# Mutating a nanobody against a Hyphomicrobium killer protein

The starting design was a 122-residue nanobody that sat against the plasmid maintenance system killer protein of Hyphomicrobium sp., using its framework as well as its loops. All structures and binding effects here, however plausible, were computed rather than measured.

Target sequence: MIRSFRSADLEKLWKSGKALSFRTLDTKKILDCLDVVDSAGAPQDAAFTGFRYDEWMEGKIKRHGIMVSDHWLVTFGWSEGHAIDVDLERIE

Starting nanobody: QVQLVESGGGSVQPGGSLRLSCVVSGYTDGLYRVGWFRQVPGKGLEWVSGINVGDGSTYYADSVKGRFTISQDNAKNTVYLQMNSLKPEDTAMYYCAALLLGPDRRSLLAYWGKGTQVTVSS

A model of the two together, with the target as the first chain:
Amino acid sequence: MIRSFRSADLEKLWKSGKALSFRTLDTKKILDCLDVVDSAGAPQDAAFTGFRYDEWMEGKIKRHGIMVSDHWLVTFGWSEGHAIDVDLERIE
Amino acid sequence: QVQLVESGGGSVQPGGSLRLSCVVSGYTDGLYRVGWFRQVPGKGLEWVSGINVGDGSTYYADSVKGRFTISQDNAKNTVYLQMNSLKPEDTAMYYCAALLLGPDRRSLLAYWGKGTQVTVSS
């Protein structure tokens, strides 16, 4: 289950399916990833919706990242079997 | 190249059982994880179950725990989903998918089957 988002725009996109800030193809990939993050049993289960999975430390907190397109990374924390602080980050 | 073929879908009454199969072919090594997903038209994609191919660890969504069992047969390159005590809300298109370690040994590459329909109705 997704318990929280860092990005309010991402939360609006996911809950409504409406996004003025994203291209249509990237939007579908992002939404598929978020749907899987919401149901996943482990962070790695979201990697099925992308083509690279990475982990890193942000301070003392482990972050997980799913590259869903050439331009976008879906990022999140994991706590007590749930995704927290879900964000969408642009890839340089 | 890499192909995933699901089978075993069909129609059953509530309380019935089905066993889905996913045959994974066209790879040489690096098969990391196989997962089952489902989707109802007009709804989001739902992860159902996963298995780590190397150590055999299994994972389940809360909605299916105690009713579904994922397993593998390494000799047949096949992953199964045994579905017991089926409910109308289990009605969906079921997909298997595989994560393989990419050539750079950093990427995980996802490959998907075409899906098999499961319908649970009285």
């Amino acid at each position: 289950m997704i318990r929280s988002f860092r990005s309010a725009d991402l939360e609006k996109l996911w809950k409504s399916g409406k996004a003025l800030s994203f291209r249509t193809l990237d939007t579908k990939k992002i939404l598929d990833c978020l749907d899987v993050v919401d149901s996943a049993g482990a962070p790695q289960d979201a990697a099925f919706t992308g083509f690279r999975y990475d982990e890193w430390m942000e301070g003392k907190i482990k972050r997980h990242g799913i590259m869903v397109s050439d331009h976008w990374l879906v990022t999140f924390g994991w706590s007590e079997g749930h995704a927290i602080d879900v964000d969408l980050e642009r890839i340089e | 190249q890499v192909q995933l073929v699901e089978s075993g879908g069909g129609s059953v009454q509530p309380g019935g059982s089905l066993r889905l199969s996913c045959v994974v072919s066209g790879y040489t090594d690096g098969l990391y994880r196989v997962g089952w997903f489902r989707q109802v038209p007009g709804k989001g994609l739902e992860w159902v179950s996963g298995i780590n191919v190397g150590d055999g660890s299994t994972y389940y969504a809360d909605s299916v725990k105690g009713r579904f069992t994922i397993s593998q047969d390494n000799a047949k390159n096949t992953v199964y989903l045994q579905m017991n005590s089926l409910k109308p809300e289990d009605t969906a298109m079921y997909y298997c998918a595989a994560l393989l370690l990419g050539p750079d040994r950093r990427s995980l590459l996802a490959y998907w089957g075409k899906g098999t329909q499961v319908t649970v109705s009285s």

Numbering is sequential along each chain and follows no antibody scheme. The nanobody's Arg33, Phe37, Ala97, Leu99, Ala110 and Trp112 surrounded target Phe48. Framework Leu45 lay against target Val36, framework Trp47 covered target Ser39 to Gly41 and Asp45, and CDR3 reached a target strand carrying Arg52 and Tyr53. A script chose the mutations, always applying them to the best design so far.

## Round 1: R33D+D104L

Arg33 in CDR1 formed a salt bridge with target Asp45 and leaned on Phe48, while Asp104 in CDR3 only grazed target Arg52. The variant was far inferior to the start by the score and could not be placed reliably. Putting a carboxylate near target Asp45 may have caused repulsion, though neither mutation was tested alone.

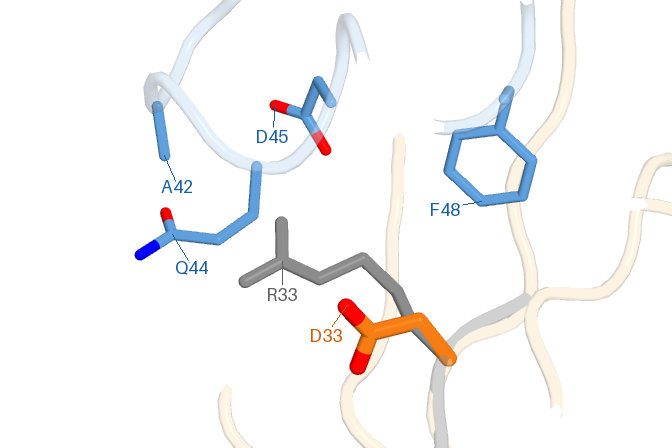
R33D is overlaid on the earlier pose, with the old side chain gray, the new one orange and target Ala42, Gln44, Asp45 and Phe48 blue. These views use one predicted model apiece and draw its polar contacts as dashes; the text counts only contacts that most of the models share.

## Round 2: A97Q+A110I

Both CDR3 alanines rested against target Phe48. By the score, this pair was much inferior, and no dependable pose emerged. Two larger side chains probably left too little room for the ring.

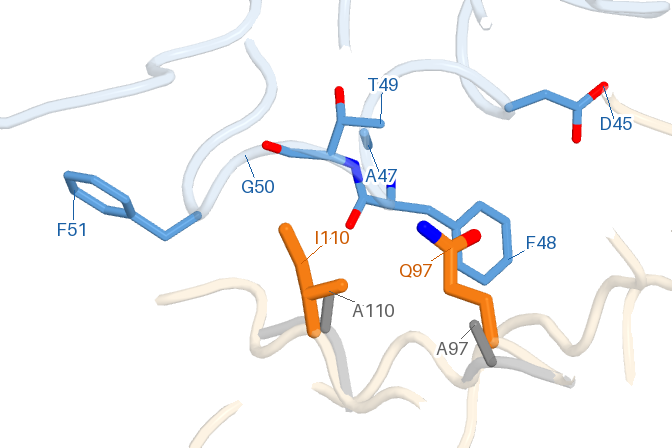
A97Q+A110I is superimposed on the earlier pose around target Ala47, Phe48 and Thr49.

## Round 3: Y59R+R106H

Tyr59 in CDR2 had no consistent contact, and Arg106 in CDR3 sat near the like charge of target Arg52. The result was superior by the score, and both mutations were kept.

Binder Arg59 lay against target Gly41 and Ala42 and formed a salt bridge with Asp45, which lost its polar links to binder Arg33 and Trp47. Binder His106 settled against target Arg52. The new ion pair, reduced repulsion from a mostly neutral histidine, or both could explain the gain.

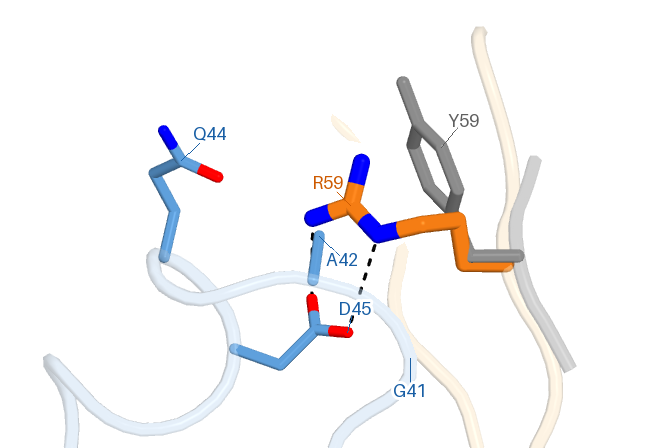
Y59R is shown beside target Gly41, Ala42, Gln44 and Asp45.

## Round 4: L99A+A110V

In CDR3, Leu99 touched target Ala47 and Phe48, and Ala110 touched Phe48. This variant proved superior by the score and became the best design so far.

Both new residues still met target Phe48. Binder Asp104 gained a salt bridge to target Arg52, His106 a backbone hydrogen bond with target Tyr53, and Leu108 a contact with target Ala47. Redistributing bulk around the ring may have let CDR3 seat better along the strand.

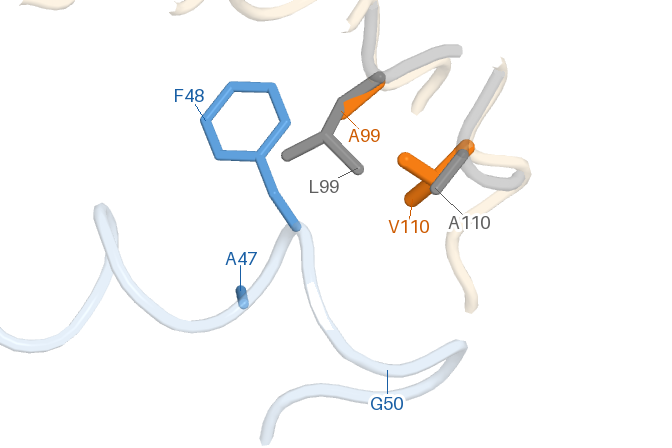
L99A+A110V appears with target Ala47, Phe48 and Gly50.

## Round 5: G35L

Gly35 in CDR1 made only glancing contact with target Phe48. Leucine was far inferior by the score, leaving no trustworthy pose. Glycine's lack of a side chain likely provided space that the ring needed.

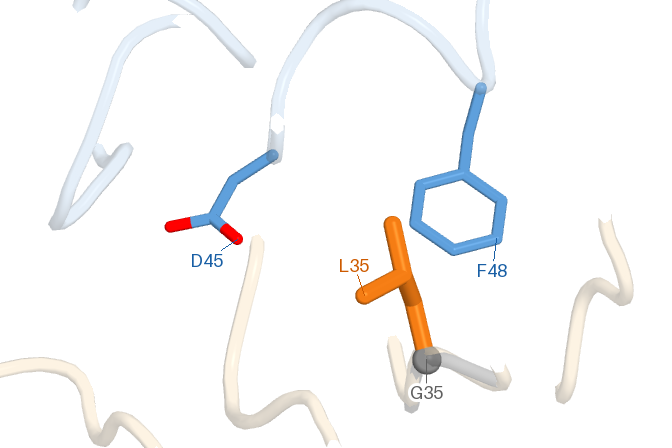
G35L is laid onto the earlier pose near target Asp45 and Phe48.

## Round 6: A97I+V110L

Binder Ala97 and Val110 both bordered target Phe48. Enlarging them gave a greatly inferior design by the score, with no reliable placement. Both replacements were hydrophobic, which suggested a problem of size or shape at one or both positions.

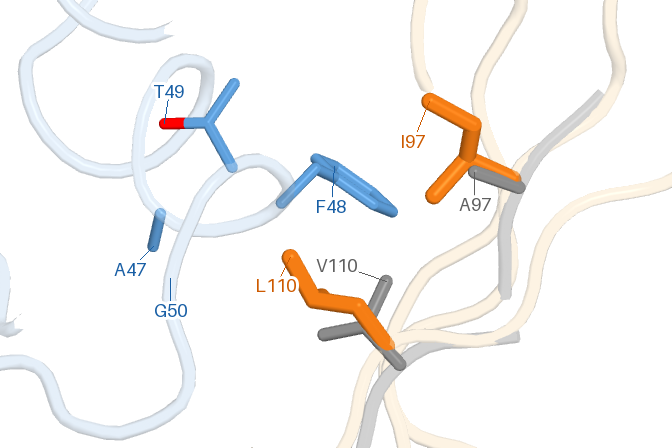
A97I+V110L is overlaid on the earlier pose by target Ala47, Phe48, Thr49 and Gly50.

## Round 7: R33Y+D104E

Binder Arg33 lay against target Phe48, and binder Asp104 paired with target Arg52. By the score the variant was far inferior, and its pose was uncertain. A rigid tyrosine may have fitted poorly beside the target ring, or the longer glutamate may have misaligned the salt bridge.

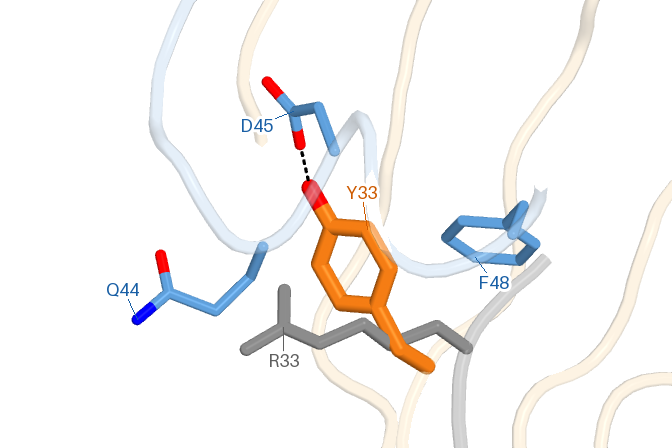
R33Y is shown with target Gln44, Asp45 and Phe48.

## Round 8: G35M+R59L

Binder Gly35 skimmed target Phe48, while binder Arg59 touched target Ala42 and paired with Asp45. The combination came out much inferior by the score and had no credible pose. Leucine could not keep the salt bridge, but given round 5, methionine's bulk might have been enough to explain the loss.

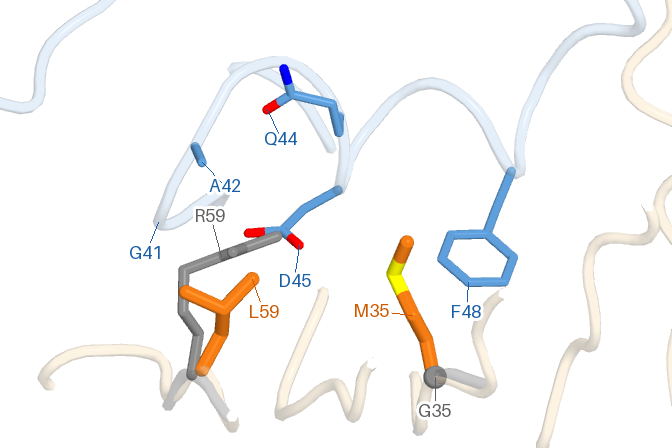
G35M+R59L is superimposed on the earlier pose near target Ala42, Asp45 and Phe48.

## Round 9: V110Q

Binder Val110 presented a small nonpolar surface to target Phe48. With glutamine, the design was far inferior by the score and could not be positioned with confidence. A longer, polar side chain probably suited this snug hydrophobic site poorly.

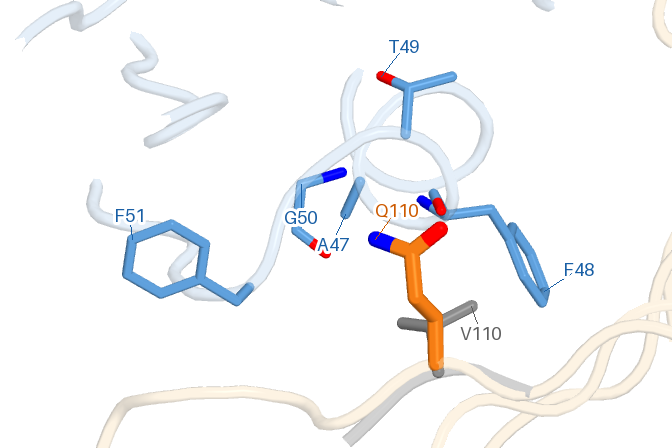
V110Q is laid onto the earlier pose beside target Ala47 through Phe51.

## Round 10: G35L+L108F

Binder Gly35 brushed target Phe48, and Leu108 in CDR3 contacted target Ala47 and Phe51, sharing a backbone hydrogen bond with the latter. This pair was greatly inferior by the score, with no reliable pose. G35L had done the same alone, so little could be learned about the phenylalanine.

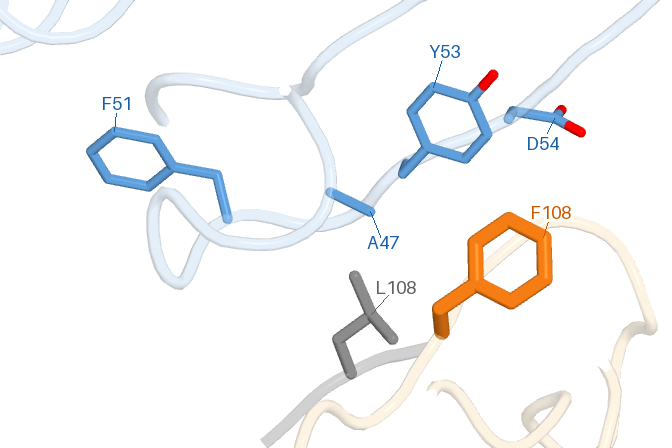
L108F appears with target Ala47, Phe51, Tyr53 and Asp54.

## Round 11: L108T

Here binder Leu108, the partner of target Ala47 and Phe51, changed alone. Threonine was far inferior by the score.

It made only faint contact with target Phe51, Arg52 and Tyr53. Binder His106 also came off target Arg52, although binder Trp112 gained a hydrogen bond to the target's Phe48 backbone. Leucine's larger nonpolar side chain probably helped anchor the loop against the strand.

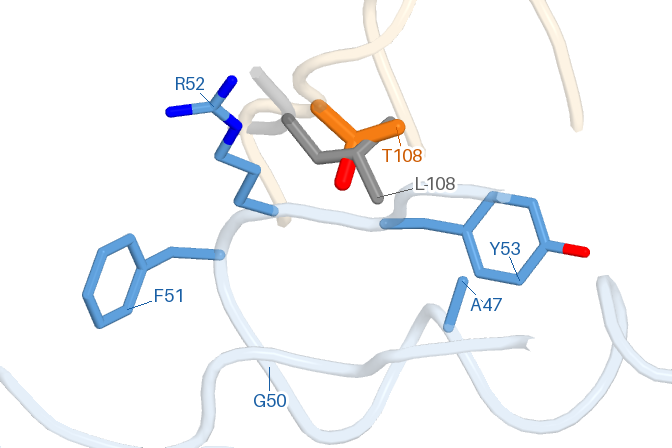
L108T is shown near target Ala47, Phe51, Arg52 and Tyr53.

## Round 12: V110A

This mutation returned binder Val110, next to target Phe48, to its starting identity. By the score, the reversion was much inferior.

Alanine still touched the ring, but binder His106 lost its packing with target Arg52 and hydrogen bonds with Tyr53 and Asp54. New contacts from binder Arg33, Arg59 and Ser107 to target Asp45, Gly41 and Arg52, respectively, did not compensate. With alanine at binder position 99, valine seemed to supply the bulk that kept CDR3 seated.

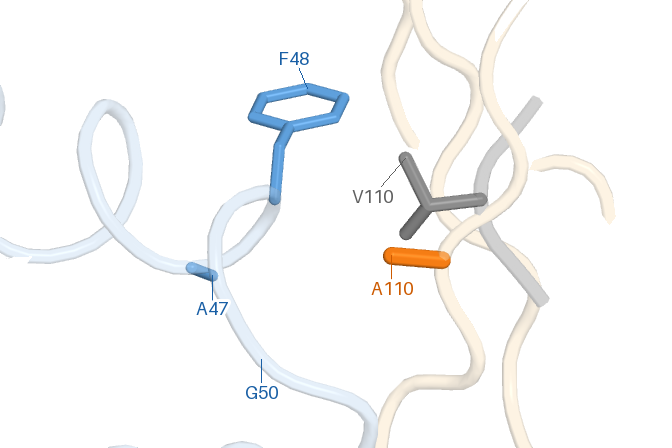
V110A is drawn beside target Ala47, Phe48 and Gly50.

## Round 13: G35I

Binder Gly35, at the edge of target Phe48, became a beta-branched isoleucine. The design was far inferior by the score and lacked a dependable pose. As with leucine, crowding was the likely cause.

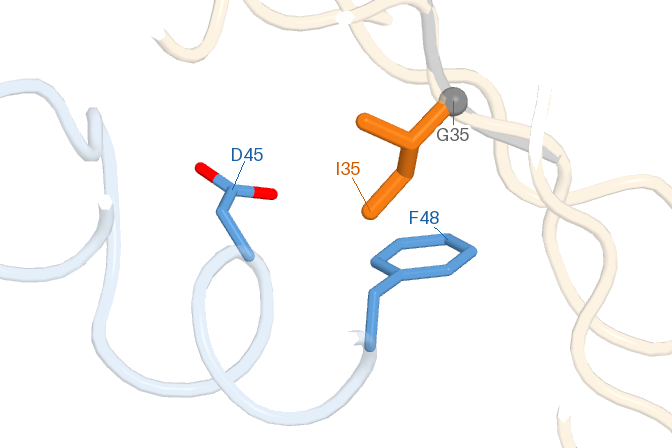
G35I is overlaid on the earlier pose with target Asp45 and Phe48.

## Round 14: G102L

Gly102 in CDR3 had no lasting contact with the target. Leucine was superior by the score and was carried forward. It made no steady contact either, so the contacts did not explain the improvement.

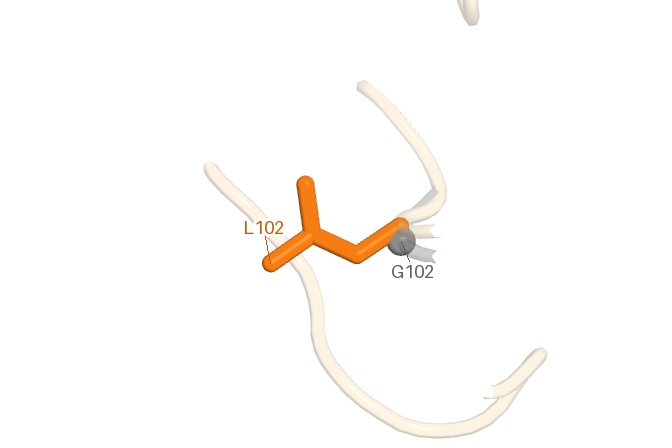
G102L is shown with no target residue close enough to draw.

## Round 15: R33K+H106E

Binder Arg33 now rested on target Gln44 and Phe48. Binder His106 lay against target Arg52 and hydrogen-bonded to Asp54 and the Tyr53 backbone. Together, the mutations were greatly inferior by the score.

Binder Lys33 hardly reached either of arginine's partners, and binder Trp47 lost its packing with target Ser39. Binder Glu106 formed a salt bridge with target Arg52 but also sat near the negative Asp54. That repulsion, the lost packing or both may have outweighed the new ion pair.

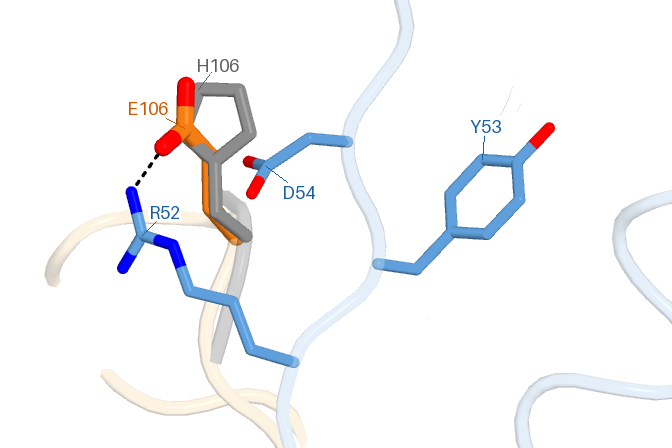
H106E appears alongside target Arg52, Tyr53 and Asp54.

## Round 16: A99L+H106R

Two starting residues returned, replacing binder Ala99 on target Phe48 and binder His106 along target Arg52 to Asp54. The outcome was a far inferior design by the score.

Binder Leu99 touched target Ala47 and Phe48. Binder Arg106 paired with target Asp54 but sat near the positive Arg52, mirroring glutamate's predicament. Either charge may be awkward beside these oppositely charged neighbors, although the leucine could also have been responsible.

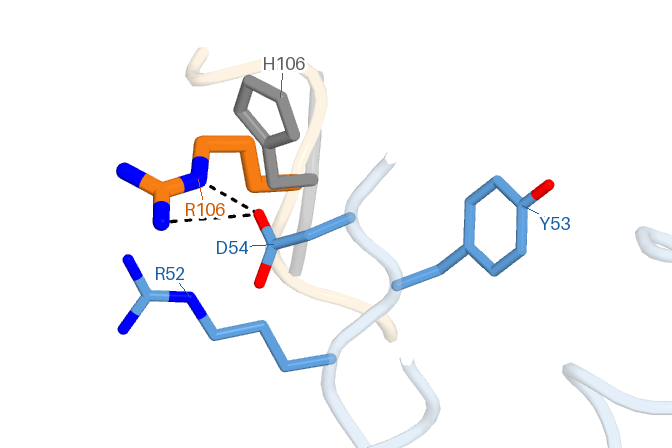
H106R is shown with target Arg52, Tyr53 and Asp54.

## Round 17: A98F+L108I

Binder Ala98 scarcely met target Phe48, whereas binder Leu108 lay on target Ala47 and Phe51. The variant was about level by the score and was not adopted.

Binder Phe98 stayed marginal to the interface. Binder Ile108 kept the backbone bond to target Phe51 and shifted its packing to Tyr53, while other contacts changed, including loss of binder Asp104's salt bridge. Unlike threonine, isoleucine may have been hydrophobic enough to hold the loop.

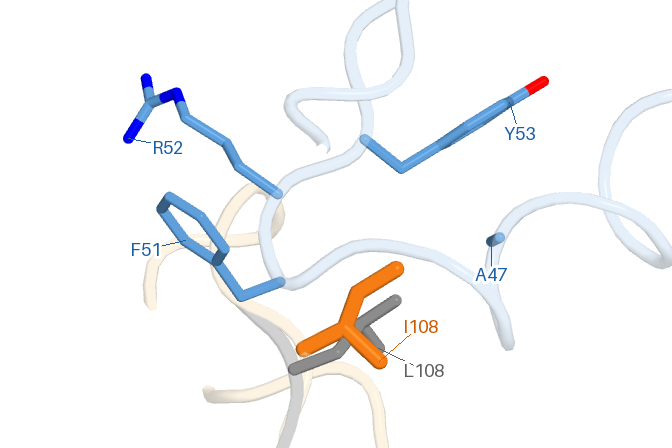
L108I is drawn near target Ala47, Phe51, Arg52 and Tyr53.

## Round 18: S107D

Ser107 in CDR3 hydrogen-bonded to target Arg52. By the score aspartate was roughly equivalent, so serine stayed. The hydrogen bond became a salt bridge, which perhaps added little because binder Asp104 already paired with that arginine.

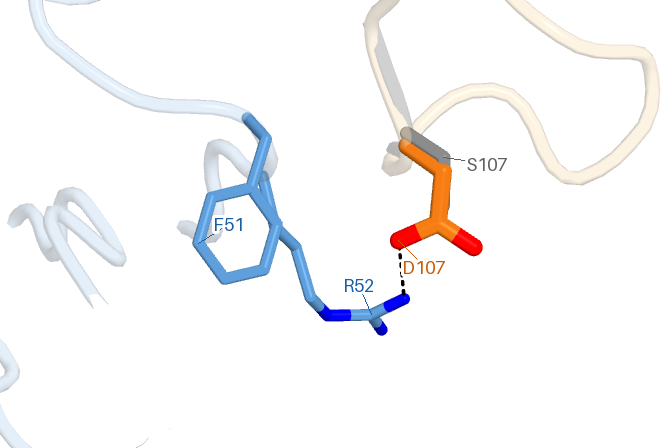
S107D appears beside target Phe51 and Arg52.

## Round 19: G54E

Gly54 in CDR2 had no consistent target partner. Glutamate left the design essentially unchanged by the score and was not kept. It found no partner either, which likely explained the indifference, although binder Arg59 lost its contact with target Gly41.

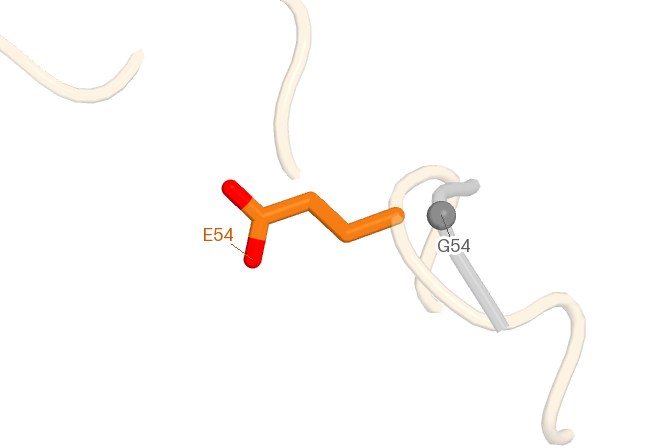
G54E is shown without target residues, none being near enough to draw.

## The resulting design: Y59R+L99A+G102L+R106H+A110V

The overall best came from round 14 and included the mutations of rounds 3 and 4. It was far superior to the start by the score, with a confidently predicted interface.

Final nanobody: QVQLVESGGGSVQPGGSLRLSCVVSGYTDGLYRVGWFRQVPGKGLEWVSGINVGDGSTRYADSVKGRFTISQDNAKNTVYLQMNSLKPEDTAMYYCAAALLLPDRHSLLVYWGKGTQVTVSS

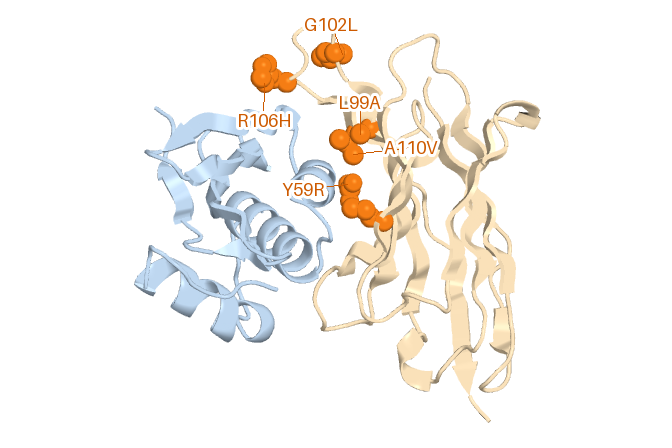
The whole final complex is shown with the target pale blue, the binder pale orange and the side chains that differ from the start as orange spheres.

## What this target wants from a binder

The predictions favored a closely fitted pocket for target Phe48, lined by binder Arg33, Phe37, Ala97, Ala99, Val110 and Trp112, with Gly35 apparently leaving room. Beside it, framework Leu45 and Trp47 covered the patch around target Val36 and Ser39, and binder Arg59 supplied a positive partner for target Asp45.

Along the target strand from Phe51 to Asp54, the favored binder combined backbone hydrogen bonds with a sizeable aliphatic residue at 108, histidine at 106, and Asp104 and a polar residue at 107 facing target Arg52. Leucine at binder position 102 helped for reasons the contacts did not reveal.

For predicted binding, the clearest things to avoid in the binder were bulk at 35, threonine at 108, and either shrinking Val110 or making it long and polar. Enlarging Ala97, replacing Arg33 and putting a charge at 106 also looked unfavorable, but that evidence came only from paired mutations.